A surface rich in carboxylates and broken by nonpolar side chains poses two problems for a binder: polar groups must be repaid for the water they lose, and nonpolar ones must be matched in shape. A largely helical site on a DUF2507 domain-containing protein from Lactobacillaceae poses both, here to a ranked series of nanobody variants. All structures and outcomes described are computed predictions, unverified by measurement.

Target: MQDNSEQLYFINSLYRDCILSEILGKDASDILYWAGKRVSRRYDLSDIDDLPEFFRIAQFGQLKLISNRRKTVVFELSGQNVTDRIESSITEFTIESGIIAECIARENKTNAEAVANIDSKRKVVEIVVQYD

Starting nanobody: EVQLVESGGGLVQPGGSLRLSCAASGFNVGLSTMYWVRQAPGKGLEWVSEITSINGLTKYPDSVKGRFTISRDNAKNTLYLQMNSLRPEDTAVYYCAKEKRSFLGPPKFYRGQGTLVTVSS

Computed backbone of the complex, before any changes:
């Protein structure tokens, strides 16, 4: 029995983790971070509460708020696609980081920038956003 | 689905205080810009406070500034409105609210059933 989720994972990994990675080369992470900010603008993602559904539909994974203190907000990104990419030694999660940073900046009328940290043991990504 | 339940209203004398609560479910209060609005008898909705989602910036109209304080407890997924120095013109049904902007459709405005605050001698 063939699962549509497996096909969607392969298509996404082919285009993002093979084709796009080869085209962008060593600058892929920086360029994709900027692209994530443009995705946020294109889909008018100015409501942080809408990000979990957007992430699920776009197959980025399950997004969860972990903490918000001292001008730092932490999200956790998890799910099978995240696990599979980490197990395939993928370290680039900058599209997701850019989407979140831009959404926070727009909704909260502040500057915000994000970095992604991979938790290899738990197979999840911690996305840390610093805001002014 | 979004659910908002207000409580804490009642009868209070002028100059008194009340704290309203709004229990939220179906979404994360810490990821939403939240509002309190009120409706006095025979009048339309009036905005009385706002708190932004992440950095917690607050905003108030002049009619309540200095007397009302919006706050939230993300662990309890609950929004609060502290009302001090209450006046008869603050008499209204108070609602907590959110606007949900969606990439899938038009924005929607959500509020609960409201809680009545009556300020009279």
């Amino acid at each position: 029995m063939q699962d549509n989720s497996e096909q969607l994972y392969f298509i996404n990994s082919l285009y993002r983790d093979c084709i796009l990675s080869e085209i962008l080369g060593k600058d892929a992470s920086d360029i994709l971070y900027w692209a994530g900010k443009r995705v946020s603008r294109r889909y008018d993602l100015s409501d942080i509460d809408d990000l979990p559904e957007f992430f699920r539909i776009a197959q980025f994974g399950q997004l969860k708020l972990i903490s918000n203190r001292r001008k730092t907000v932490v999200f956790e990104l998890s799910g099978q696609n995240v696990t599979d990419r980490i197990e395939s030694s993928i370290t680039e999660f900058t599209i997701e980081s850019g989407i979140i940073a831009e959404c926070i900046a727009r909704e909260n009328k502040t500057n915000a920038e994000a970095v992604a940290n991979i938790d290899s043991k738990r197979k999840v990504v911690e996305i840390v956003v610093q805001y002014d | 689905e979004v659910q908002l339940v207000e409580s804490g209203g009642g009868l209070v004398q002028p100059g008194g205080s009340l704290r309203l609560s709004c229990a939220a479910s179906g979404f994360n209060v810490g990821l939403s810009t939240m509002y309190w609005v009120r409706q006095a008898p025979g009048k339309g909705l009036e905005w009385v406070s706002e708190i932004t989602s992440i950095n917690g910036l607050t905003k108030y109209p002049d009619s309540v500034k200095g007397r009302f304080t919006i706050s939230r407890d993300n662990a309890k997924n609950t929004l609060y409105l502290q009302m001090n120095s209450l006046r008869p013109e603050d008499t209204a049904v108070y609602y907590c609210a959110k606007e949900k902007r969606s990439f899938l459709g038009p924005p929607k405005f959500y509020r609960g059933q409201g809680t009545l605050v009556t300020v009279s001698s």

Numbering is sequential along each chain and follows no antibody scheme. Every swap is made in the nanobody, on the current lead, which at first is the starting design.

The first step puts tyrosine in place of Thr33 in CDR1. The starting design has no reliable modelled pose, so its residues have no assignable partners. The swap is flagged for a predicted loss of affinity. The variant cannot be placed reliably either, leaving the loss unexplained.

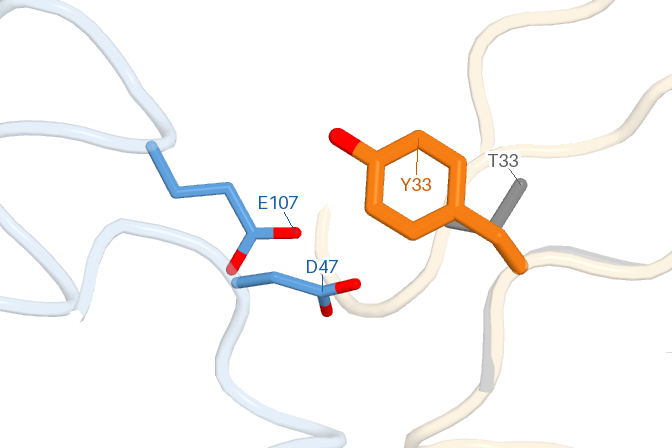
Tyrosine in place of Thr33, superposed near target Asp47 and Glu107, with the old side chain gray, the new one orange and target residues blue. These views use one predicted model apiece and draw its polar contacts as dashes; the text follows the consensus of the predictions, so the two can differ.

Next come histidine in place of Ser32 in CDR1 and glutamate in place of Lys100 in CDR3. This variant is predicted to associate less readily than the current lead, and its pose remains uncertain. Added negative charge may suit an acidic surface poorly, but the two swaps cannot be separated.

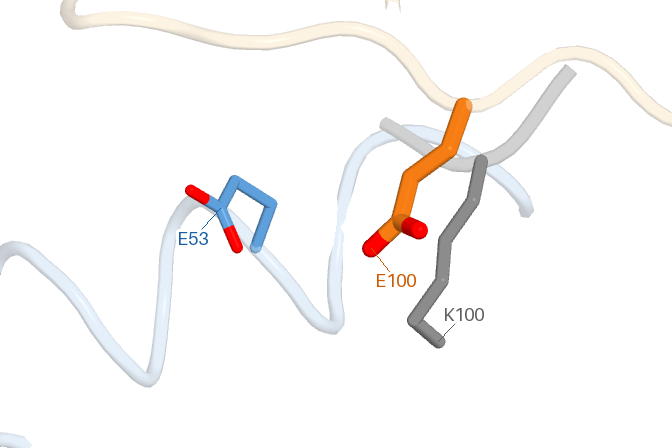
Glutamate in place of Lys100, superposed near target Glu53.

In CDR2, arginine goes in place of Ser53, again with no established partner. Predicted affinity declines from the current lead. No dependable pose emerges to show why.

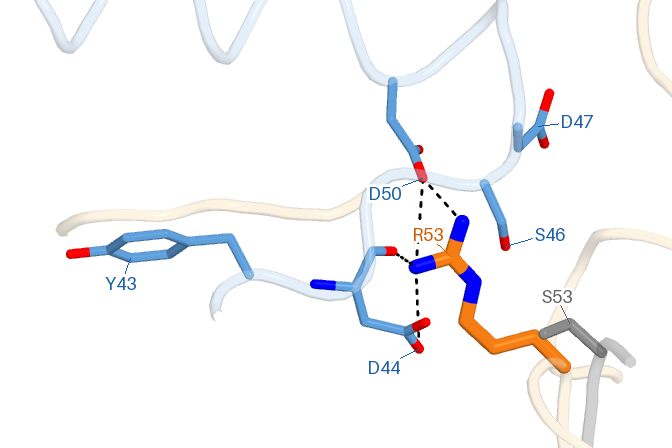
Arginine in place of Ser53, superposed near target Tyr43, Asp44, Ser46, Asp47 and Asp50.

Still on the starting design, valine in place of Thr33 is paired with lysine in place of Arg101 in CDR3. The pair appears beneficial to modelled binding and becomes the current lead. A pose now resolves: Val33 rests against target Asp47 and Glu107, its backbone hydrogen-bonded to Asp47. Lys101 lies along target Asp44 and Asp50, hydrogen-bonding to both and forming a salt bridge with Asp44. Either the compact packing or the charge pairing could be responsible.

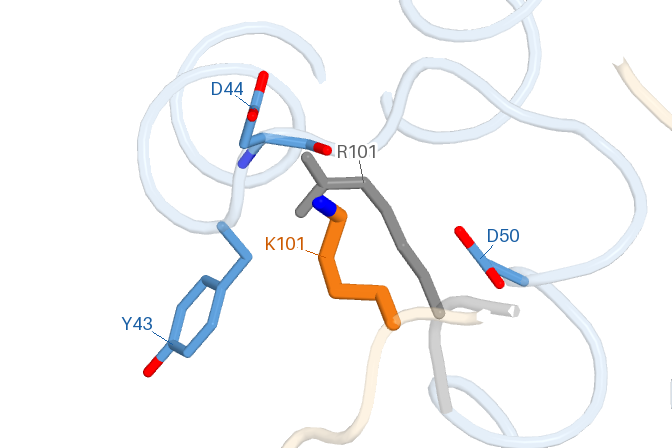
Lysine in place of Arg101, superposed near target Tyr43, Asp44 and Asp50.

Histidine then goes in place of Leu31, a CDR1 residue that leans on target Leu65. The prediction flags a gain in affinity, and the swap is kept. His31 preserves that contact and adds a hydrogen bond between its own backbone and that of target Asp49. Binder Ser32 and Ser53 now reach target Asp49 and Ile48, respectively, while binder Leu57 leaves target Asn108. Histidine may therefore act by adjusting how both loops sit.

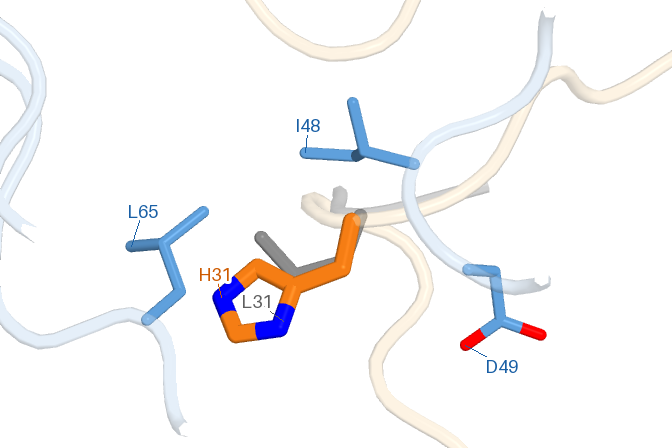
Histidine in place of Leu31, near target Ile48, Asp49 and Leu65.

The next step combines arginine in place of Thr52 with tyrosine in place of Ser53. In CDR2, Thr52 touches target Glu107 and hydrogen-bonds to Asn108, while Ser53 touches target Ile48 and holds Glu107 through backbone and side chain. The variant is expected to associate far less readily than the current lead, and no trustworthy pose remains. Two bulky residues probably cannot fit where small hydroxyl-bearing ones did.

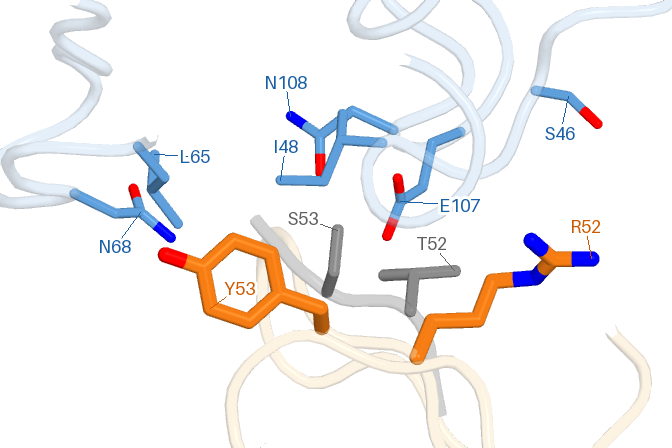
Arginine in place of Thr52 and tyrosine in place of Ser53, near target Ile48, Glu107 and Asn108.

Threonine in place of Ile54 alters a CDR2 residue nestled among target Ile48, Val73, Ile104, Asn108 and Tyr131, with backbone hydrogen bonds to Asn68 and Asn108. Computed affinity falls far below the current lead, and the pose becomes uncertain. Threonine is shorter and polar, so it likely underfills this mostly nonpolar pocket while burying a hydroxyl.

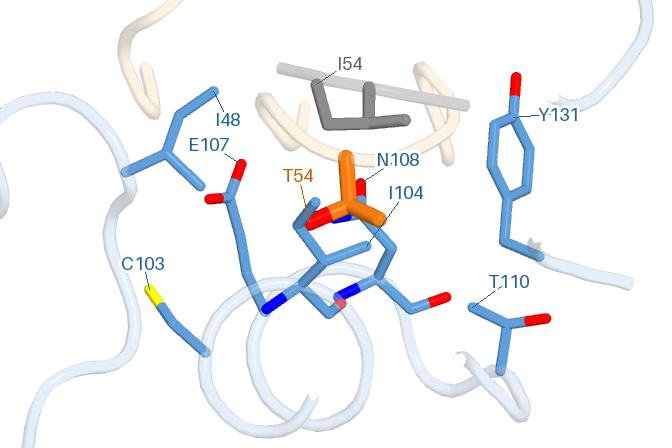
Threonine in place of Ile54, superposed among target Ile48, Ile104, Asn108 and Tyr131.

Valine goes in place of His31, the partner of target Asp49 and Leu65. The swap appears detrimental to predicted binding. Valine keeps both contacts, but binder Ser32 and Ser53 lose their packing, even as binder Ile54 and Leu57 gain some against target Asn68 and Asn108. The backbone bond alone thus seems insufficient to explain histidine's advantage.

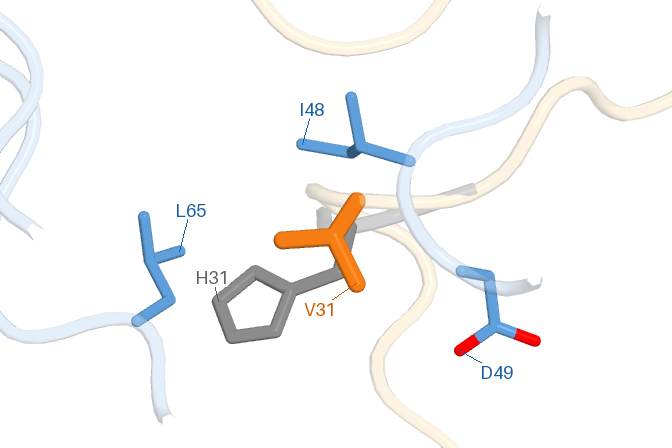
Valine in place of His31, near target Ile48, Asp49 and Leu65.

Tyrosine in place of His31 comes with alanine in place of Ser32, changing two residues that meet target Asp49. The pair is flagged for a predicted affinity loss. Tyr31 still touches target Leu65, and Ala32 target Asp49, but binder positions 31 and 33 lose their backbone hydrogen bonds. The larger ring may displace CDR1, though alanine could contribute.

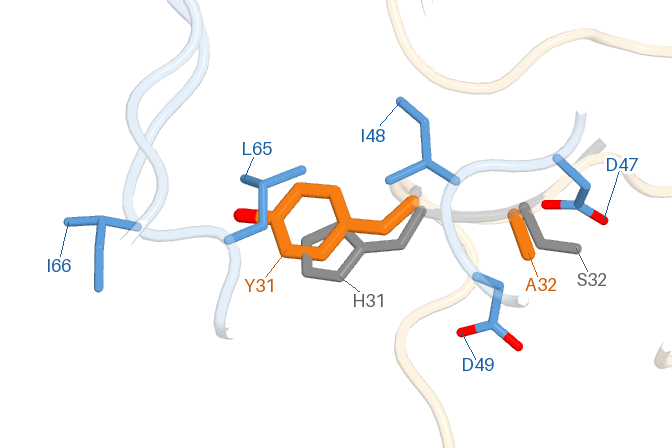
Tyrosine in place of His31 and alanine in place of Ser32, near target Asp47, Asp49 and Leu65.

Arginine in place of His31 changes the same neighbor of target Asp49 and Leu65. The variant is modelled as associating far less readily than the current lead, and it cannot be placed with confidence. Despite the nearby carboxylates, a long cation seems ill suited to a seat against leucine.

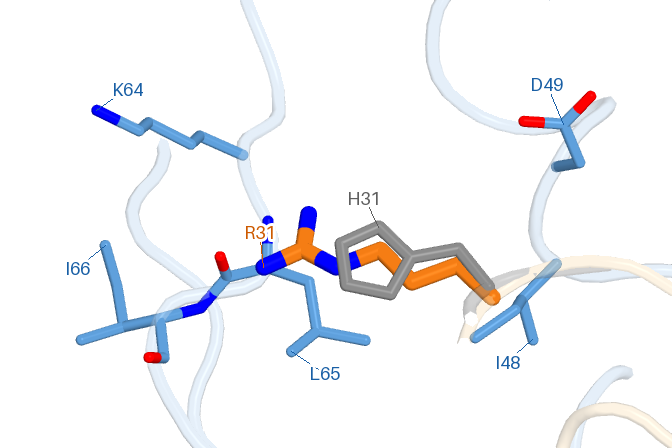
Arginine in place of His31, superposed near target Asp49, Lys64 and Leu65.

Leucine in place of Val33 and threonine in place of Ser53 each add one carbon. Both old residues touch target Glu107, with Val33 also on target Asp47 and Ser53 on target Ile48. Predicted affinity declines steeply from the current lead. Most contacts survive, and Thr53 adds packing against Glu107, but Leu33 lacks the backbone bond to Asp47. Crowding is plausible, although the contacts hardly explain so large a drop.

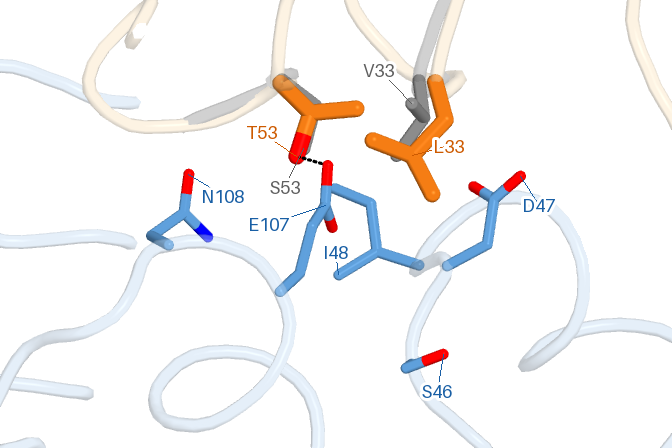
Leucine in place of Val33 and threonine in place of Ser53, near target Asp47, Ile48 and Glu107.

Lysine then goes in place of both His31 and Val33, whose backbones bond to target Asp49 and Asp47. The pair appears severely detrimental to computed binding, and no reliable pose is found. Complementary charge apparently cannot stand in for fit in this part of CDR1.

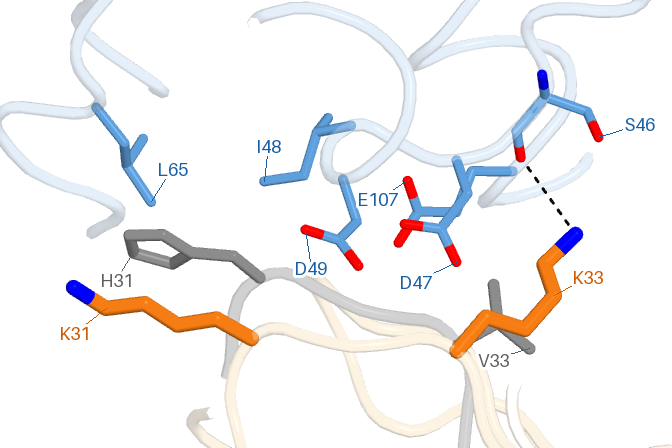
Lysine in place of His31 and Val33, near target Asp47, Asp49, Leu65 and Glu107.

Lysine in place of Thr52, beside target Glu107 and Asn108, accompanies glutamate in place of Leu104, a CDR3 residue resting on target Ile57. The prediction flags a large affinity loss, with the pose again unresolved. Lysine may crowd CDR2, glutamate may spoil a hydrophobic contact, or both.

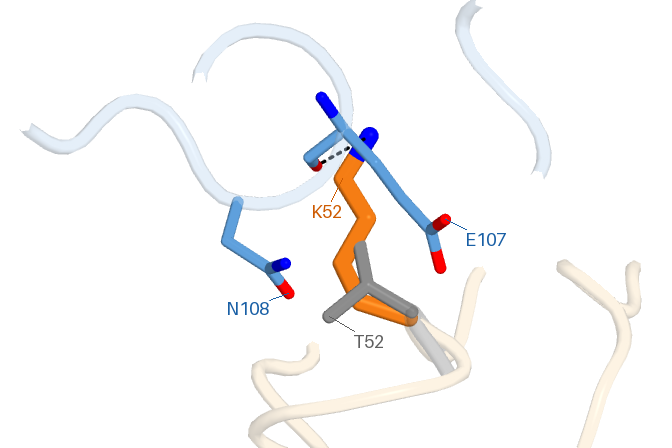
Lysine in place of Thr52, near target Glu107 and Asn108.

Methionine goes in place of Phe27, a CDR1 residue that only grazes target Asp49. The variant is predicted to associate more readily and becomes the current lead. Met27 has no persistent target partner, so contacts do not explain the gain. A flexible side chain might help the loop settle.

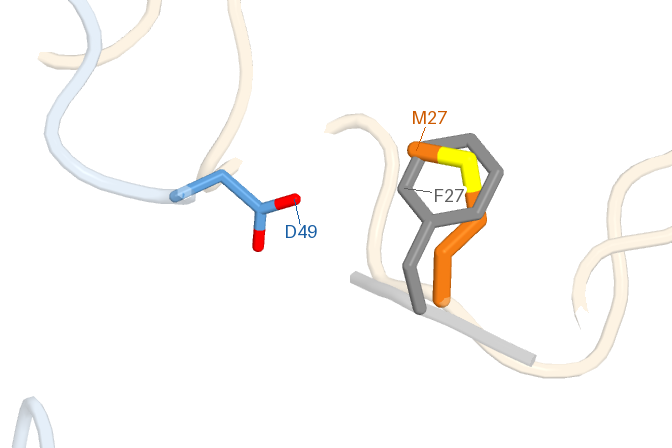
Methionine in place of Phe27, near target Asp49.

Isoleucine in place of His31 returns to the contact with target Asp49 and Leu65. Modelled affinity drops far below the current lead. Ile31 keeps both partners and some contacts form elsewhere, but binder Ser32 and Ser53 lose their packing, and binder Ile54 parts from target Ile104. As with valine, branching near the backbone may shift the loops, here disturbing the pocket too.

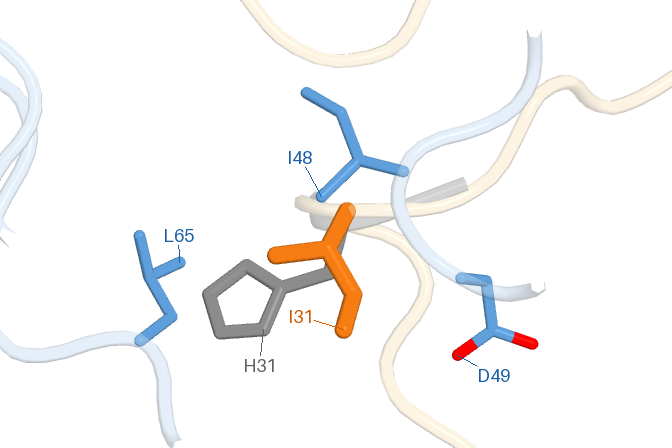
Isoleucine in place of His31, near target Ile48, Asp49 and Leu65.

Threonine in place of Val33 restores the starting residue against target Asp47 and Glu107. The swap appears detrimental to predicted binding. Thr33 gives up Asp47 and hydrogen-bonds twice to Glu107. Binder Ser32 picks up a bond to Asp47, but target Glu107 loses its packing with binder Thr52 and its bond to the backbone of binder Ser53. Threonine seems to compete with CDR2 for one partner, which suggests that valine contributed to the earlier paired gain.

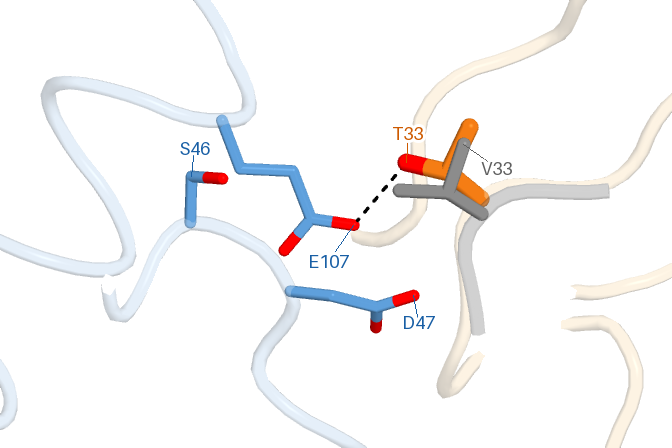
Threonine in place of Val33, near target Ser46, Asp47 and Glu107.

The best design overall carries Met27, His31, Val33 and Lys101. It is predicted to bind far better than the start, with moderate confidence in its modelled interface.

Final nanobody: EVQLVESGGGLVQPGGSLRLSCAASGMNVGHSVMYWVRQAPGKGLEWVSEITSINGLTKYPDSVKGRFTISRDNAKNTLYLQMNSLRPEDTAVYYCAKEKKSFLGPPKFYRGQGTLVTVSS

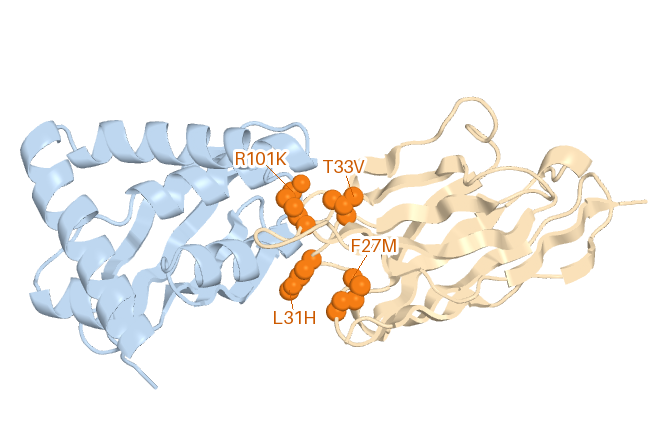
The final complex, with the target pale blue, the binder pale orange and side chains that differ from the start as orange spheres.

The predictions favor a binder that fills the target's nonpolar pocket with isoleucine at position 54, supported by small, hydrogen-bonding residues: Thr52, Ser53 and Asn55 against target Glu107 and Asn108. In CDR1 they favor histidine at 31, compact nonpolar valine at 33 and, for unclear reasons, methionine at 27. Positive charge sits in CDR3, where Lys98 and Lys100 pair with target Asp49 and Lys101 with target Asp44. Nearby, binder Phe103 covers target Leu45, Glu53, Phe54 and Ile57, and binder Leu104 joins it on Ile57, though no swap isolates these CDR3 residues.

The predictions disfavor polar threonine in the pocket, added bulk around binder positions 33, 52 and 53, long cations in the close-fitting parts of CDR1 and CDR2, and, on the evidence of paired swaps only, glutamate at 100 or 104. On this acidic surface, an added charge or hydrogen bond is expected to help only if it leaves the fit of its neighbors intact.